Mutations in a nanobody directed at a family 88 glycosyl hydrolase

The site on this target, a family 88 glycosyl hydrolase from Bacilli, posed a problem of mixed chemistry. Tryptophans in loops and nonpolar side chains on strands lay close to acidic and basic groups, so a binder had to cover greasy surface without leaving buried charges unpaired.

Target sequence: MATTWFQDAKAYIEQKTAHNATTIGPFFPHTTLAGHYQLAEPQWWTAGFWPGILWHHYHATQDQATAALAEQLEEKMQPLLSDPSKLDHDMGFMWTLTSLARYDLTHDSKAKTNALLAATLLLGRFNSAGRYLEAWNSWQGADDTSGIVIIDSLMNISLLYWASEETSDPRFAVAATQHAETILREFVREDGSIHHMVNFNSATGEVLEKIGGQGFAEMSAWSRGCAWAIYGFAIAYHYTQKPEFFWLKPIKQRSILQMQTRK

Starting nanobody sequence: QVQLVESGGGLVRPGGSLRLSCAASGSSISGLYMGWYRQAPGKQRELVARISDGGDTKYADSVKGRFTISRDNAKNAVYLQMNSLKPEDTAVYYCNAINFEPPYSYYWGQGTQVTVSS

Backbone model:
């Protein structure tokens, strides 16, 4: 039954994670090839997931070797906080999954310091003319990308809200809220579909182009964009209680209606 | 890492036609949004046409009905058929690719010159 299902799944996940701790070790899995994990560098956007899984495993098991492994992985990520040219906006959830999770579970002061430093660097990406968090670094290509914003950026705002609560400095939460307001205004169409990318003029804040996304039709890349929006606006609503961020209601209603037509 | 190389530009009389090609290398375009932009001297770069990974197209109002974007994923190429060319179509034309798989990426070609004059 449902309780047995959850118990079986939990046991399986714990066994699989323990196995992966011995086979993956202190490296960053990114994808698979022929049944084997392929590794990535600590700056890759997926780097936080393995240590994040290990913190969940530690929470469930209290296994000290699991915590030590997660800490080793975080030590490999830490130097990036001194070299922000290697980071983009995804640093928000990379450190949410790692240093913040560690702090929540252990109250380690170094974990808190690293989470606050990551939040500070993320805040530094905020463009006040357009009121957005810059996705990319302009020096990575031939063209200026300082106006590029991606729907995935909403995954990063929880770190900013946390930082405001932790420090009593409202600037993190203000930036997070203004970014979420900009996403709501510019990415969400009347029919509920989500643009994946918007390019702003970084000096004036003028919208230059909106790219990608079409309504709810199939499980696809824009279904992922809608999932990012649902999650991100729920975070913004949780922290601000602003009713405009409660737009998830129309998406839920459409999904329910689609299920009803199938019976 | 996608590299984009445009070709097919040149000098053409008003009313003429050109076909631009964008050859991609380094990885497949099959999951990418592909596009053509243009930039005339002293103007900002502007969208001409875009084709999604699923084949949906979008055109600037100034070229609608005259230009057609297409893709051939098997040949790893994107095309812009330009008919009924006008002097105001004179610009450098750039191929663009967008990967919406995280971490998202945005690629440009070096451009090809199109000149429409008598």
């Amino acid at each position: 039954m449902a309780t047995t299902w959850f118990q079986d799944a939990k046991a399986y996940i714990e066994q699989k994670t323990a196995h992966n701790a011995t086979t993956i070790g202190p490296f960053f899995p990114h994808t698979t090839l022929a049944g084997h994990y392929q590794l990535a560098e600590p700056q890759w956007w997926t780097a936080g997931f393995w240590p994040g899984i290990l913190w969940h495993h530690y929470h469930a098991t209290q296994d000290q070797a699991t915590a030590a492994l997660a800490e080793q992985l975080e030590e490999k990520m830490q130097p990036l906080l001194s070299d922000p040219s290697k980071l983009d906006h995804d640093m928000g959830f990379m450190w949410t999954l790692t240093s913040l999770a560690r702090y929540d579970l252990t109250h380690d002061s170094k974990a808190k310091t690293n989470a606050l430093l990551a939040a500070t660097l993320l805040l530094g990406r905020f463009n006040s003319a357009g009121r957005y968090l810059e996705a990319w670094n302009s020096w990575q290509g031939a063209d200026d990308t300082s106006g590029i914003v991606i729907i995935d950026s909403l995954m990063n705002i929880s770190l900013l809200y946390w930082a405001s609560e932790e420090t009593s400095d409202p600037r993190f939460a203000v930036a997070a809220t203004q970014h979420a307001e900009t996403i709501l205004r510019e990415f969400v169409r009347e029919d509920g579909s989500i643009h994946h990318m918007v390019n702003f003029n970084s000096a004036t804040g003028e919208v230059l182009e909106k790219i990608g996304g079409q309504g709810f039709a199939e499980m696809s890349a824009w279904s992922r964009g809608c999932a990012w929006a649902i999650y991100g606006f729920a975070i913004a609503y949780h922290y601000t209680q602003k009713p405009e961020f409660f737009w998830l209601k129309p998406i839920k209603q459409r999904s329910i209606l689609q299920m009803q037509t199938r019976k | 890492q996608v590299q984009l190389v445009e070709s097919g530009g040149g000098l053409v009389r008003p009313g003429g036609s050109l076909r631009l090609s964008c050859a991609a290398s380094g990885s497949s375009i099959s999951g990418l949004y592909m596009g053509w932009y243009r930039q005339a001297p002293g103007k900002q770069r502007e969208l001409v046409a875009r084709i999604s990974d699923g084949g949906d197209t979008k055109y600037a109002d100034s070229v609608k009905g005259r230009f057609t974007i297409s893709r051939d994923n098997a040949k790893n190429a994107v095309y812009l058929q330009m008919n009924s060319l006008k002097p105001e179509d004179t610009a450098v034309y750039y191929c663009n690719a967008i990967n919406f798989e995280p971490p998202y990426s945005y690629y440009w070609g070096q451009g090809t010159q199109v000149t429409v004059s008598s």

Residues were numbered sequentially along each chain, without an antibody numbering scheme. All structures and outcomes described here were computed, and none was tested experimentally. Each step applied one or more mutations to the incumbent, the best design up to that point, and was judged against it.

Step 1. The binder received threonine in place of Tyr33 in CDR1 and tyrosine in place of Phe100 in CDR3. Tyr33 had rested on target Gly212, while Phe100 had lain against target His196, Met197, Ile211 and Gly212, its backbone hydrogen-bonded to Arg224. The calculation strongly disfavored the pair. No reliable docking emerged. A hydroxyl may have been unwelcome in the largely nonpolar patch, or threonine too short to cover Gly212, but the two effects could not be separated.

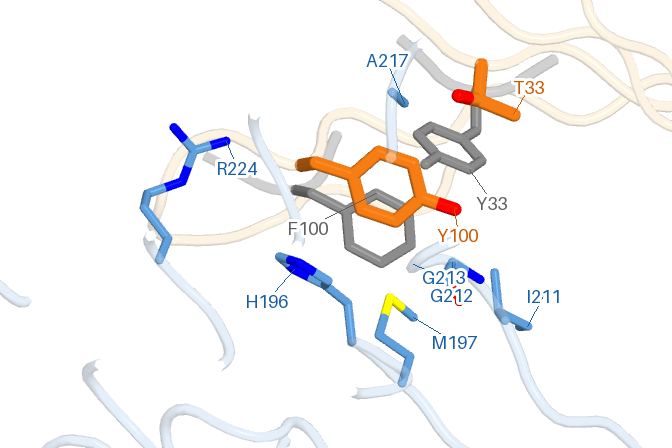
Tyrosine in place of Phe100 and threonine in place of Tyr33 near target His196, Met197, Ile211 and Gly212, with old side chains gray, new ones orange and target residues blue. In every panel, a dashed line is a polar contact in that particular model; some don't hold up in repeat predictions, and the text doesn't count them.

Step 2. Isoleucine was put in place of Arg50, a CDR2 residue that had formed a salt bridge with target Glu209 and leaned on Ile211. This mutation was strongly disfavored. The binder could no longer be positioned with confidence, which suggested that a nonpolar side chain could not make up for the lost pairing with the glutamate.

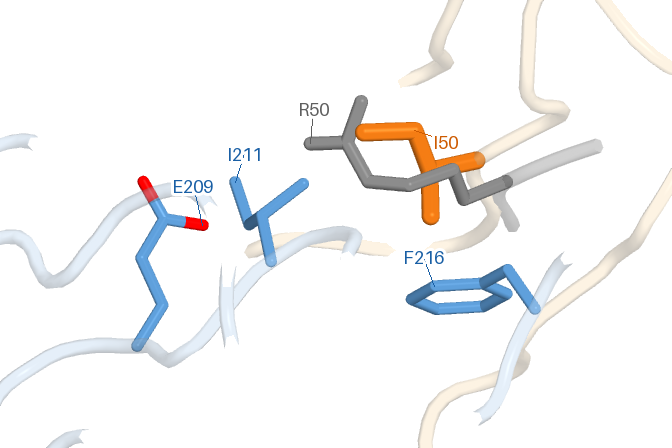
Isoleucine in place of Arg50, with target Glu209, Ile211 and Phe216.

Step 3. Leucine was introduced in place of Phe100, whose ring had spanned target His196, Met197, Ile211 and Gly212. The calculation strongly favored this variant, and it became the incumbent. Leu100 kept the contacts with Met197 and Ile211. In the binder framework, Tyr37 gained a hydrogen bond to target Asn199 and Gln44 gained bonds to Asn201 and Glu206, although binder Arg50 left Ile211. The smaller side chain probably let the whole nanobody settle more closely against the target.

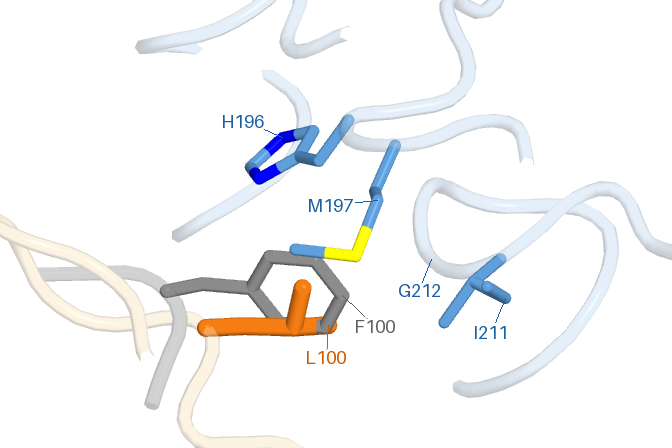
Leucine in place of Phe100, with target His196, Met197, Ile211 and Gly212.

Step 4. Phenylalanine was tried in place of Tyr33, which now lay against target Ile211 and Gly212. The mutation was disfavored. The new ring lost both contacts and only grazed target Glu218, so the hydroxyl may have helped to hold the tyrosine in position.

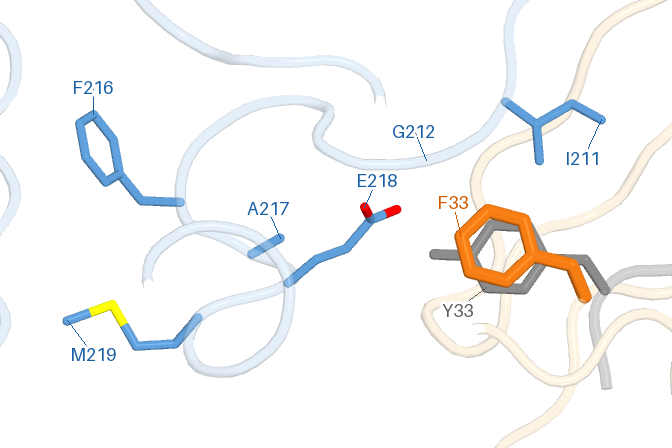
Phenylalanine in place of Tyr33, with target Ile211, Gly212 and Glu218.

Step 5. The binder took glutamate in place of Asp56, a CDR2 residue that had only brushed target Phe216 and Ala217. The calculation was indifferent, and the incumbent was retained. Glu56 came near the like charge of target Glu218, while binder Tyr33 gained a hydrogen bond to that residue. The two effects may have cancelled, or this peripheral position may have mattered little.

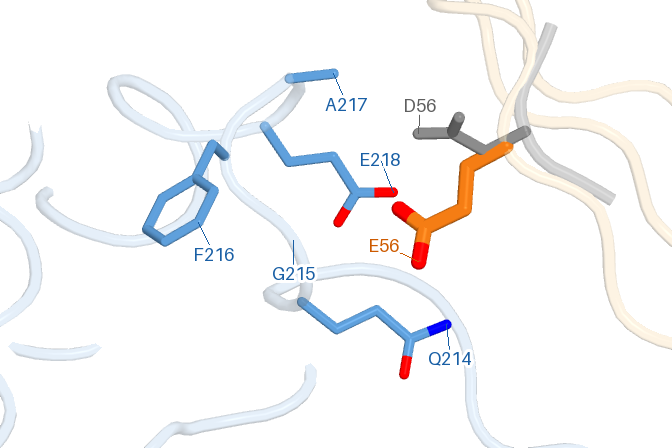
Glutamate in place of Asp56, with target Phe216, Ala217 and Glu218.

Step 6. This step combined threonine in place of Ser28, asparagine in place of Gly54, lysine in place of Asp56 and aspartate in place of Pro103. The first two had made no lasting target contact and Asp56 only a marginal one, whereas Pro103 in CDR3 had sat against target Trp44 and Trp45. The combination was disfavored by the calculation. Thr28 and Asn54 stayed clear of the target, Lys56 skimmed Gln214, and Asp103 hardly reached the tryptophans. New hydrogen bonds from binder Tyr33 to target Glu218 and from binder Tyr104 to target His196 did not compensate. A carboxylate facing two indole rings was a plausible cause, though it was not isolated.

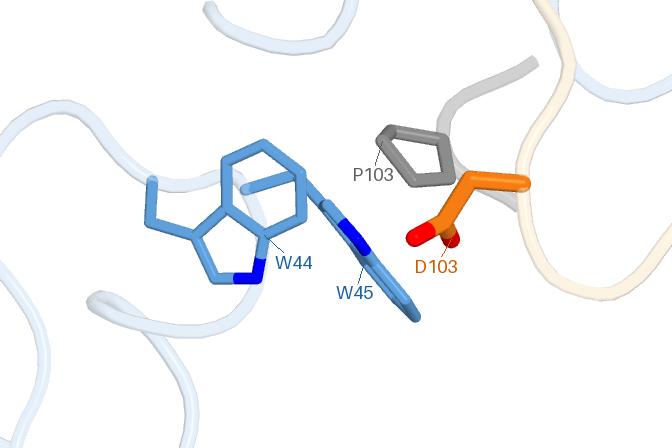
Aspartate in place of Pro103, with target Trp44 and Trp45.

Step 7. Glutamate in place of the peripheral Asp56 was paired with phenylalanine in place of Tyr106. This CDR3 tyrosine had contacted target Trp136, Thr145, Ile148 and Met197 and had hydrogen-bonded to Asn199. The calculation favored the pair, which was carried forward. Phe106 kept the same packing without the hydrogen bond, and Glu56 lightly touched target Gln214. Because Glu56 alone had been neutral, the gain probably came from Phe106. In such nonpolar surroundings, the hydroxyl may have cost more to bury than its bond returned.

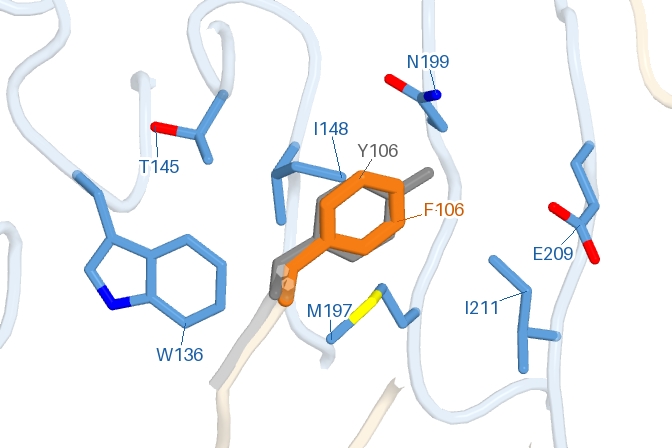
Phenylalanine in place of Tyr106, with target Trp136, Thr145, Ile148, Met197 and Asn199.

Step 8. Aspartate was restored in place of Glu56, which had grazed target Gln214, and proline was put in place of Leu100, which had contacted Met197 and Ile211 and bonded to Arg224 through its backbone. The result was strongly disfavored. Asp56 again brushed target Phe216 and Ala217, Pro100 kept only a faint contact with His196, and binder Phe106 lost Met197. Since the exchange at position 56 had earlier made little difference, the short, rigid proline was the likely cause.

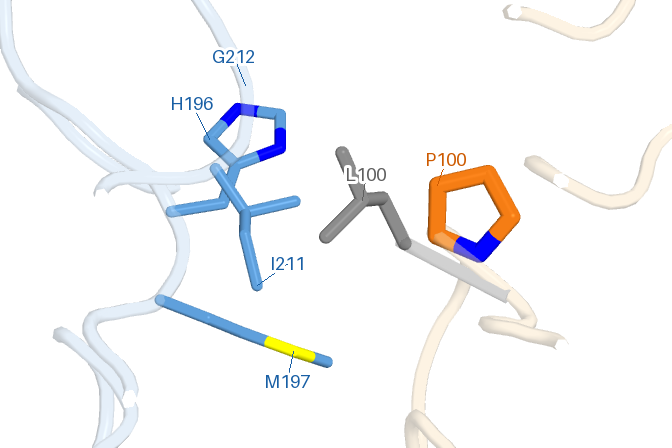
Proline in place of Leu100, with target His196, Met197 and Ile211.

Step 9. CDR3 received leucine in place of Ile98, methionine in place of Leu100, phenylalanine in place of Tyr104 and phenylalanine in place of Tyr107. Ile98 and Leu100 had shared target Met197 and Ile211, and Tyr107 had been free of the target. Tyr104 had lain against target Trp136, Ile150, Asp152 and Met197, with a hydrogen bond to Asp152. Despite their conservative chemistry, these mutations were strongly disfavored. Leu98 kept its partners and Phe107 stayed free, but Met100 exchanged Met197 for His196 and lost the backbone bond to Arg224. Phe104 kept its packing and bonded to Trp136 through its backbone, yet had no hydroxyl for Asp152. Either lost bond could have contributed.

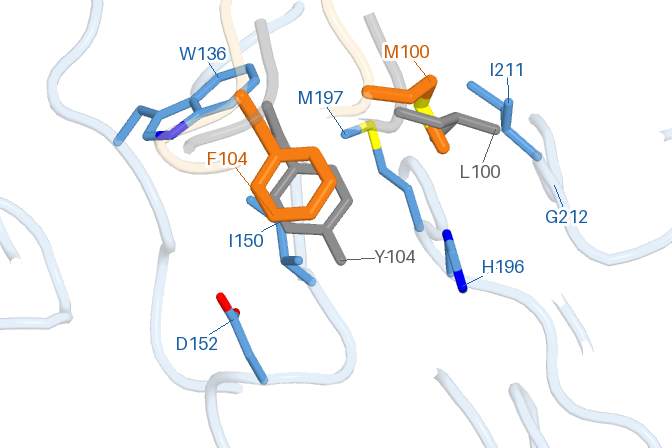
Phenylalanine in place of Tyr104 and methionine in place of Leu100, with target Trp136, Ile150, Asp152, His196, Met197 and Ile211.

Step 10. The mutations were proline in place of Arg50, isoleucine in place of Leu100, alanine in place of Pro102 and asparagine in place of Tyr104. The old residues had respectively paired with target Glu209, covered Met197 and Ile211, contacted Trp45 and Arg224, and bonded to Asp152. The calculation strongly disfavored this set. It found no dependable binding mode. Losing Arg50 might have sufficed, as in step 2, so little could be inferred about the others.

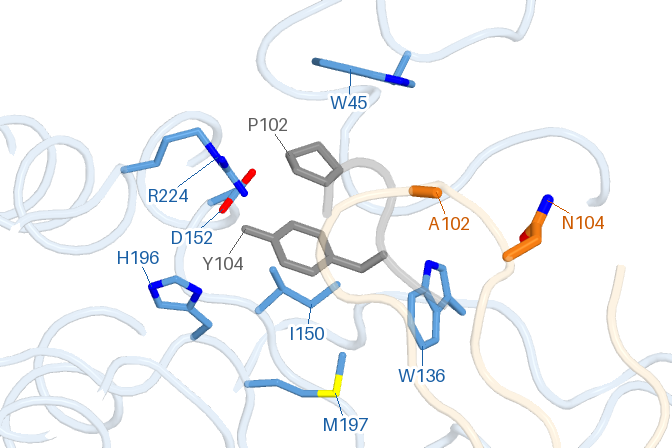
Asparagine in place of Tyr104 and alanine in place of Pro102, overlaid on the incumbent's pose, with target Trp45, Trp136, Asp152 and Arg224.

Step 11. The binder was given aspartate in place of Leu32, glycine in place of Glu56, aspartate in place of Pro103 and tyrosine in place of Phe106. Leu32 in CDR1 had made no stable target contact and Glu56 very little, while Pro103 had touched target Trp44 and Trp45 and Phe106 had occupied the patch around Trp136 and Ile148. This variant was strongly disfavored. Asp32 and Gly56 stood off the target, Asp103 held only Trp44, and Tyr106 packed as phenylalanine had. The hydrogen bonds from binder Tyr37 to target Asn199 and binder Gln44 to target Glu206 disappeared. Added polarity at positions 103 and 106 may have hurt, consistent with steps 6 and 7.

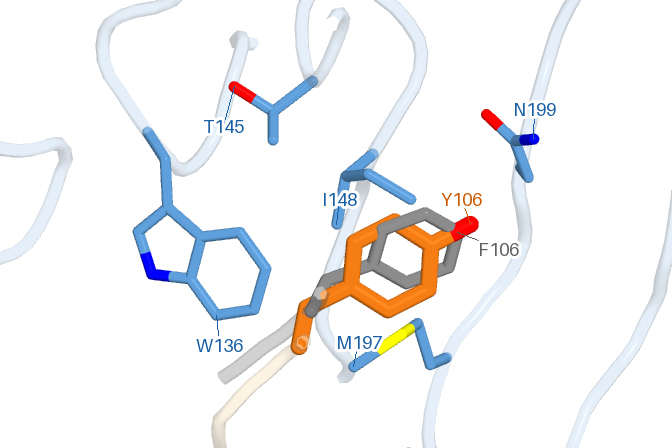
Tyrosine in place of Phe106, with target Trp136, Thr145, Ile148, Met197 and Asn199.

Step 12. Tryptophan in place of Tyr33, methionine in place of Arg50, glutamate in place of Leu100 and alanine in place of Pro102 were tested together. Tyr33 and Leu100 had contacted target Ile211, Arg50 had paired with Glu209, and Pro102 had met Trp45 and Arg224. Together they were strongly disfavored by the calculation. The binder's placement became uncertain, plausibly because the salt bridge was gone and a charge had been directed at nonpolar surface.

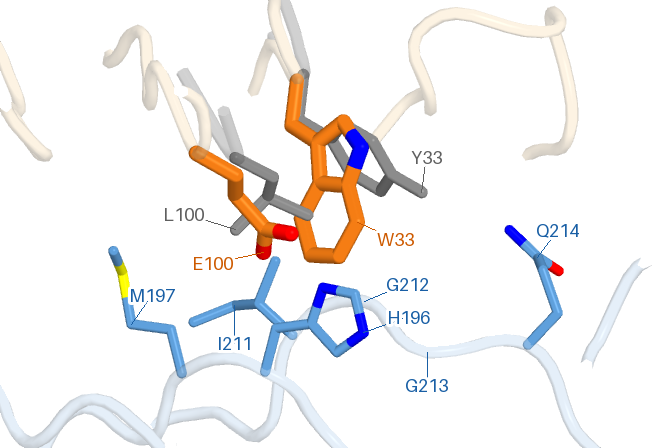
Glutamate in place of Leu100 and tryptophan in place of Tyr33, overlaid on the incumbent's pose, with target Met197, Ile211 and Gly212.

Step 13. CDR2 received aspartate in place of Arg50, the partner of target Glu209, and arginine in place of Lys58, which had hydrogen-bonded to the backbone of target Lys210. The pair was strongly disfavored. No trustworthy complex was obtained. Asp50 would have set one carboxylate against another, and the positive charge retained at position 58 did not rescue it.

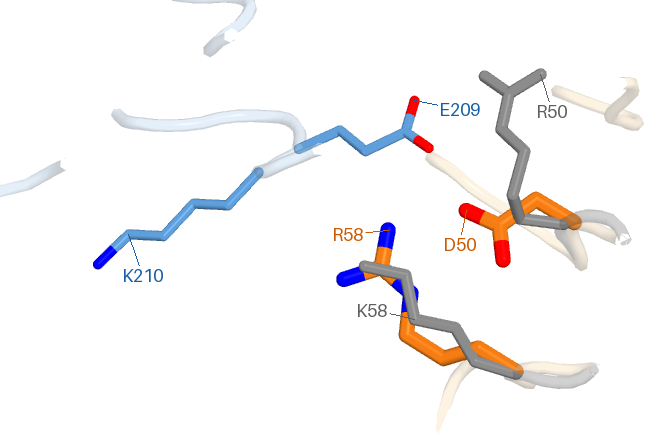
Arginine in place of Lys58 and aspartate in place of Arg50, overlaid on the incumbent's pose, with target Glu209 and Lys210.

Step 14. Asparagine was put in place of Glu56, which had skimmed target Gln214, and glutamine in place of Lys58, which had bonded to the target Lys210 backbone. The calculation strongly disfavored these mutations. Asn56 lightly touched target Gln214, Ala217 and Glu218, and Gln58 only grazed Lys210. Binder Tyr33 moved from target Ile211 to Glu218, and the framework bonds to target Asn199 and Asn201 were lost. Lys58 may have helped to anchor this edge, although it was never changed alone.

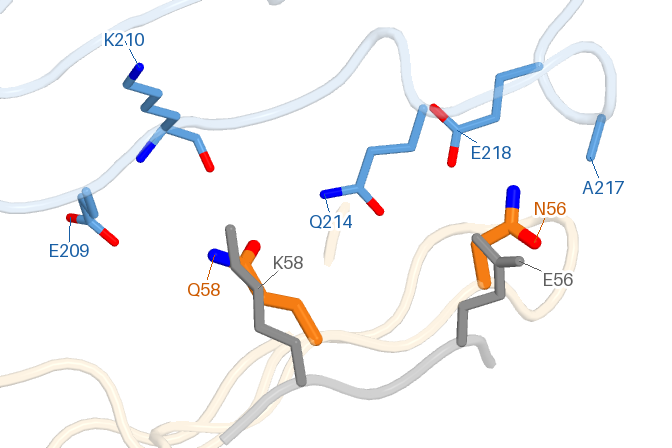
Asparagine in place of Glu56 and glutamine in place of Lys58, with target Glu209, Lys210, Gln214 and Glu218.

Step 15. Arginine was introduced in place of Pro102, the CDR3 residue that had rested against target Trp45 and Arg224. It was strongly disfavored. Arg102 kept Trp45 and formed salt bridges with Asp90 and Asp152 on the target's helices, but binder Tyr37 and Gln44 lost their hydrogen bonds to target Asn199, Asn201 and Glu206. In this background, accommodating the long side chain apparently shifted the framework.

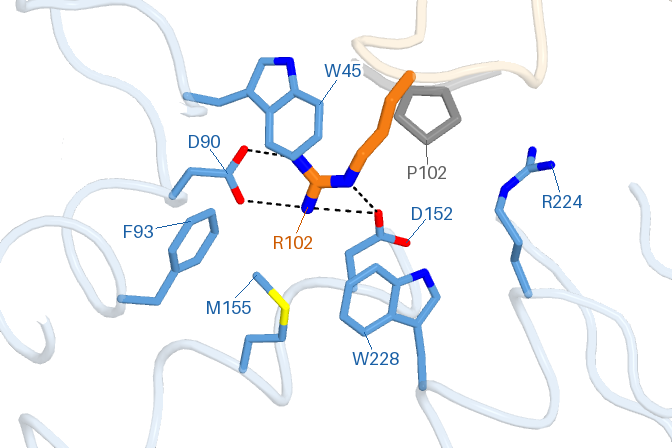
Arginine in place of Pro102, with target Trp45, Asp90, Asp152 and Arg224.

Step 16. Arginine in place of Pro102 was combined with phenylalanine in place of Leu32, asparagine in place of Asp53 and valine in place of Ile98. Pro102 had touched target Trp45 and Arg224, Ile98 had touched Met197 and Ile211, and the other two had lacked persistent contacts. The calculation favored this combination, and it replaced the incumbent. Arg102 again bridged to target Asp90 and Asp152, this time with the framework bonds intact. Val98 kept its partners, while Phe32 and Asn53 remained off the target. Binder Lys58 gained a salt bridge to target Glu209, and binder Leu100 and Tyr104 engaged target His196, although Pro103 lost target Trp45 and Tyr104 lost Met197. The smaller valine may have given the loop room to seat the arginine, but the contacts did not establish which companion mutation mattered.

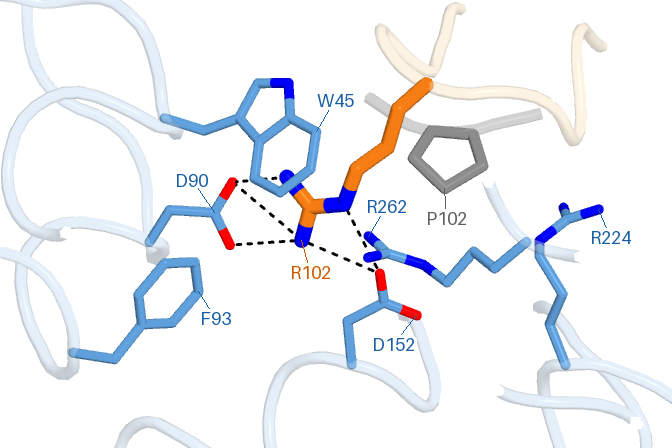
Arginine in place of Pro102, with target Trp45, Asp90, Asp152 and Arg224.

The design from step 16 was the best overall. It had a confidently predicted interface and was strongly favored over the start, from which it differed by carrying Phe32, Asn53, Glu56, Val98, Leu100, Arg102 and Phe106.

Final nanobody sequence: QVQLVESGGGLVRPGGSLRLSCAASGSSISGFYMGWYRQAPGKQRELVARISNGGETKYADSVKGRFTISRDNAKNAVYLQMNSLKPEDTAVYYCNAVNLERPYSFYWGQGTQVTVSS

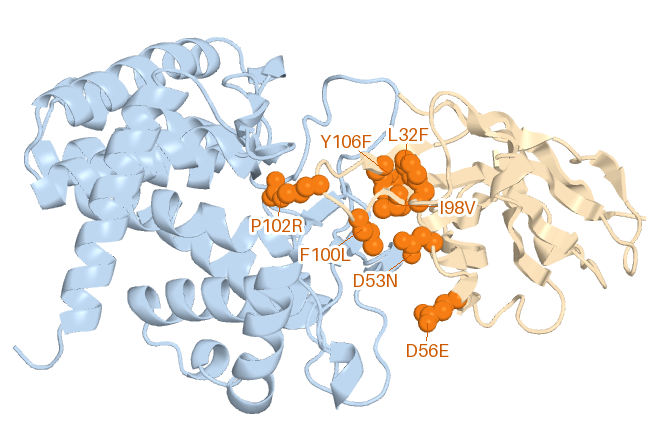
The final complex, with the target pale blue, the binder pale orange and side chains that differ from the start shown as orange spheres.

For this target, the predictions favored a positive charge facing Glu209, supplied by binder Arg50 and supported by Lys58. Over target Met197 and Ile211 they favored compact aliphatic side chains at binder positions 98 and 100, particularly Leu100. The patch around target Trp136 and Ile148 appeared to suit phenylalanine at 106, while the best design kept Tyr104 for its hydroxyl bonds to target Asp152 and His196, Tyr33 over Ile211 and Gly212, and Pro103 against Trp44. Arginine at 102 could pair with target Asp90 and Asp152, but was favored only with accompanying mutations. The predictions argued against replacing Arg50, removing the Tyr33 hydroxyl, and combinations that put proline at 100 or an acid at 100 or 103. They also argued against gaining local contacts at the expense of the framework hydrogen bonds made by binder Tyr37 and Gln44.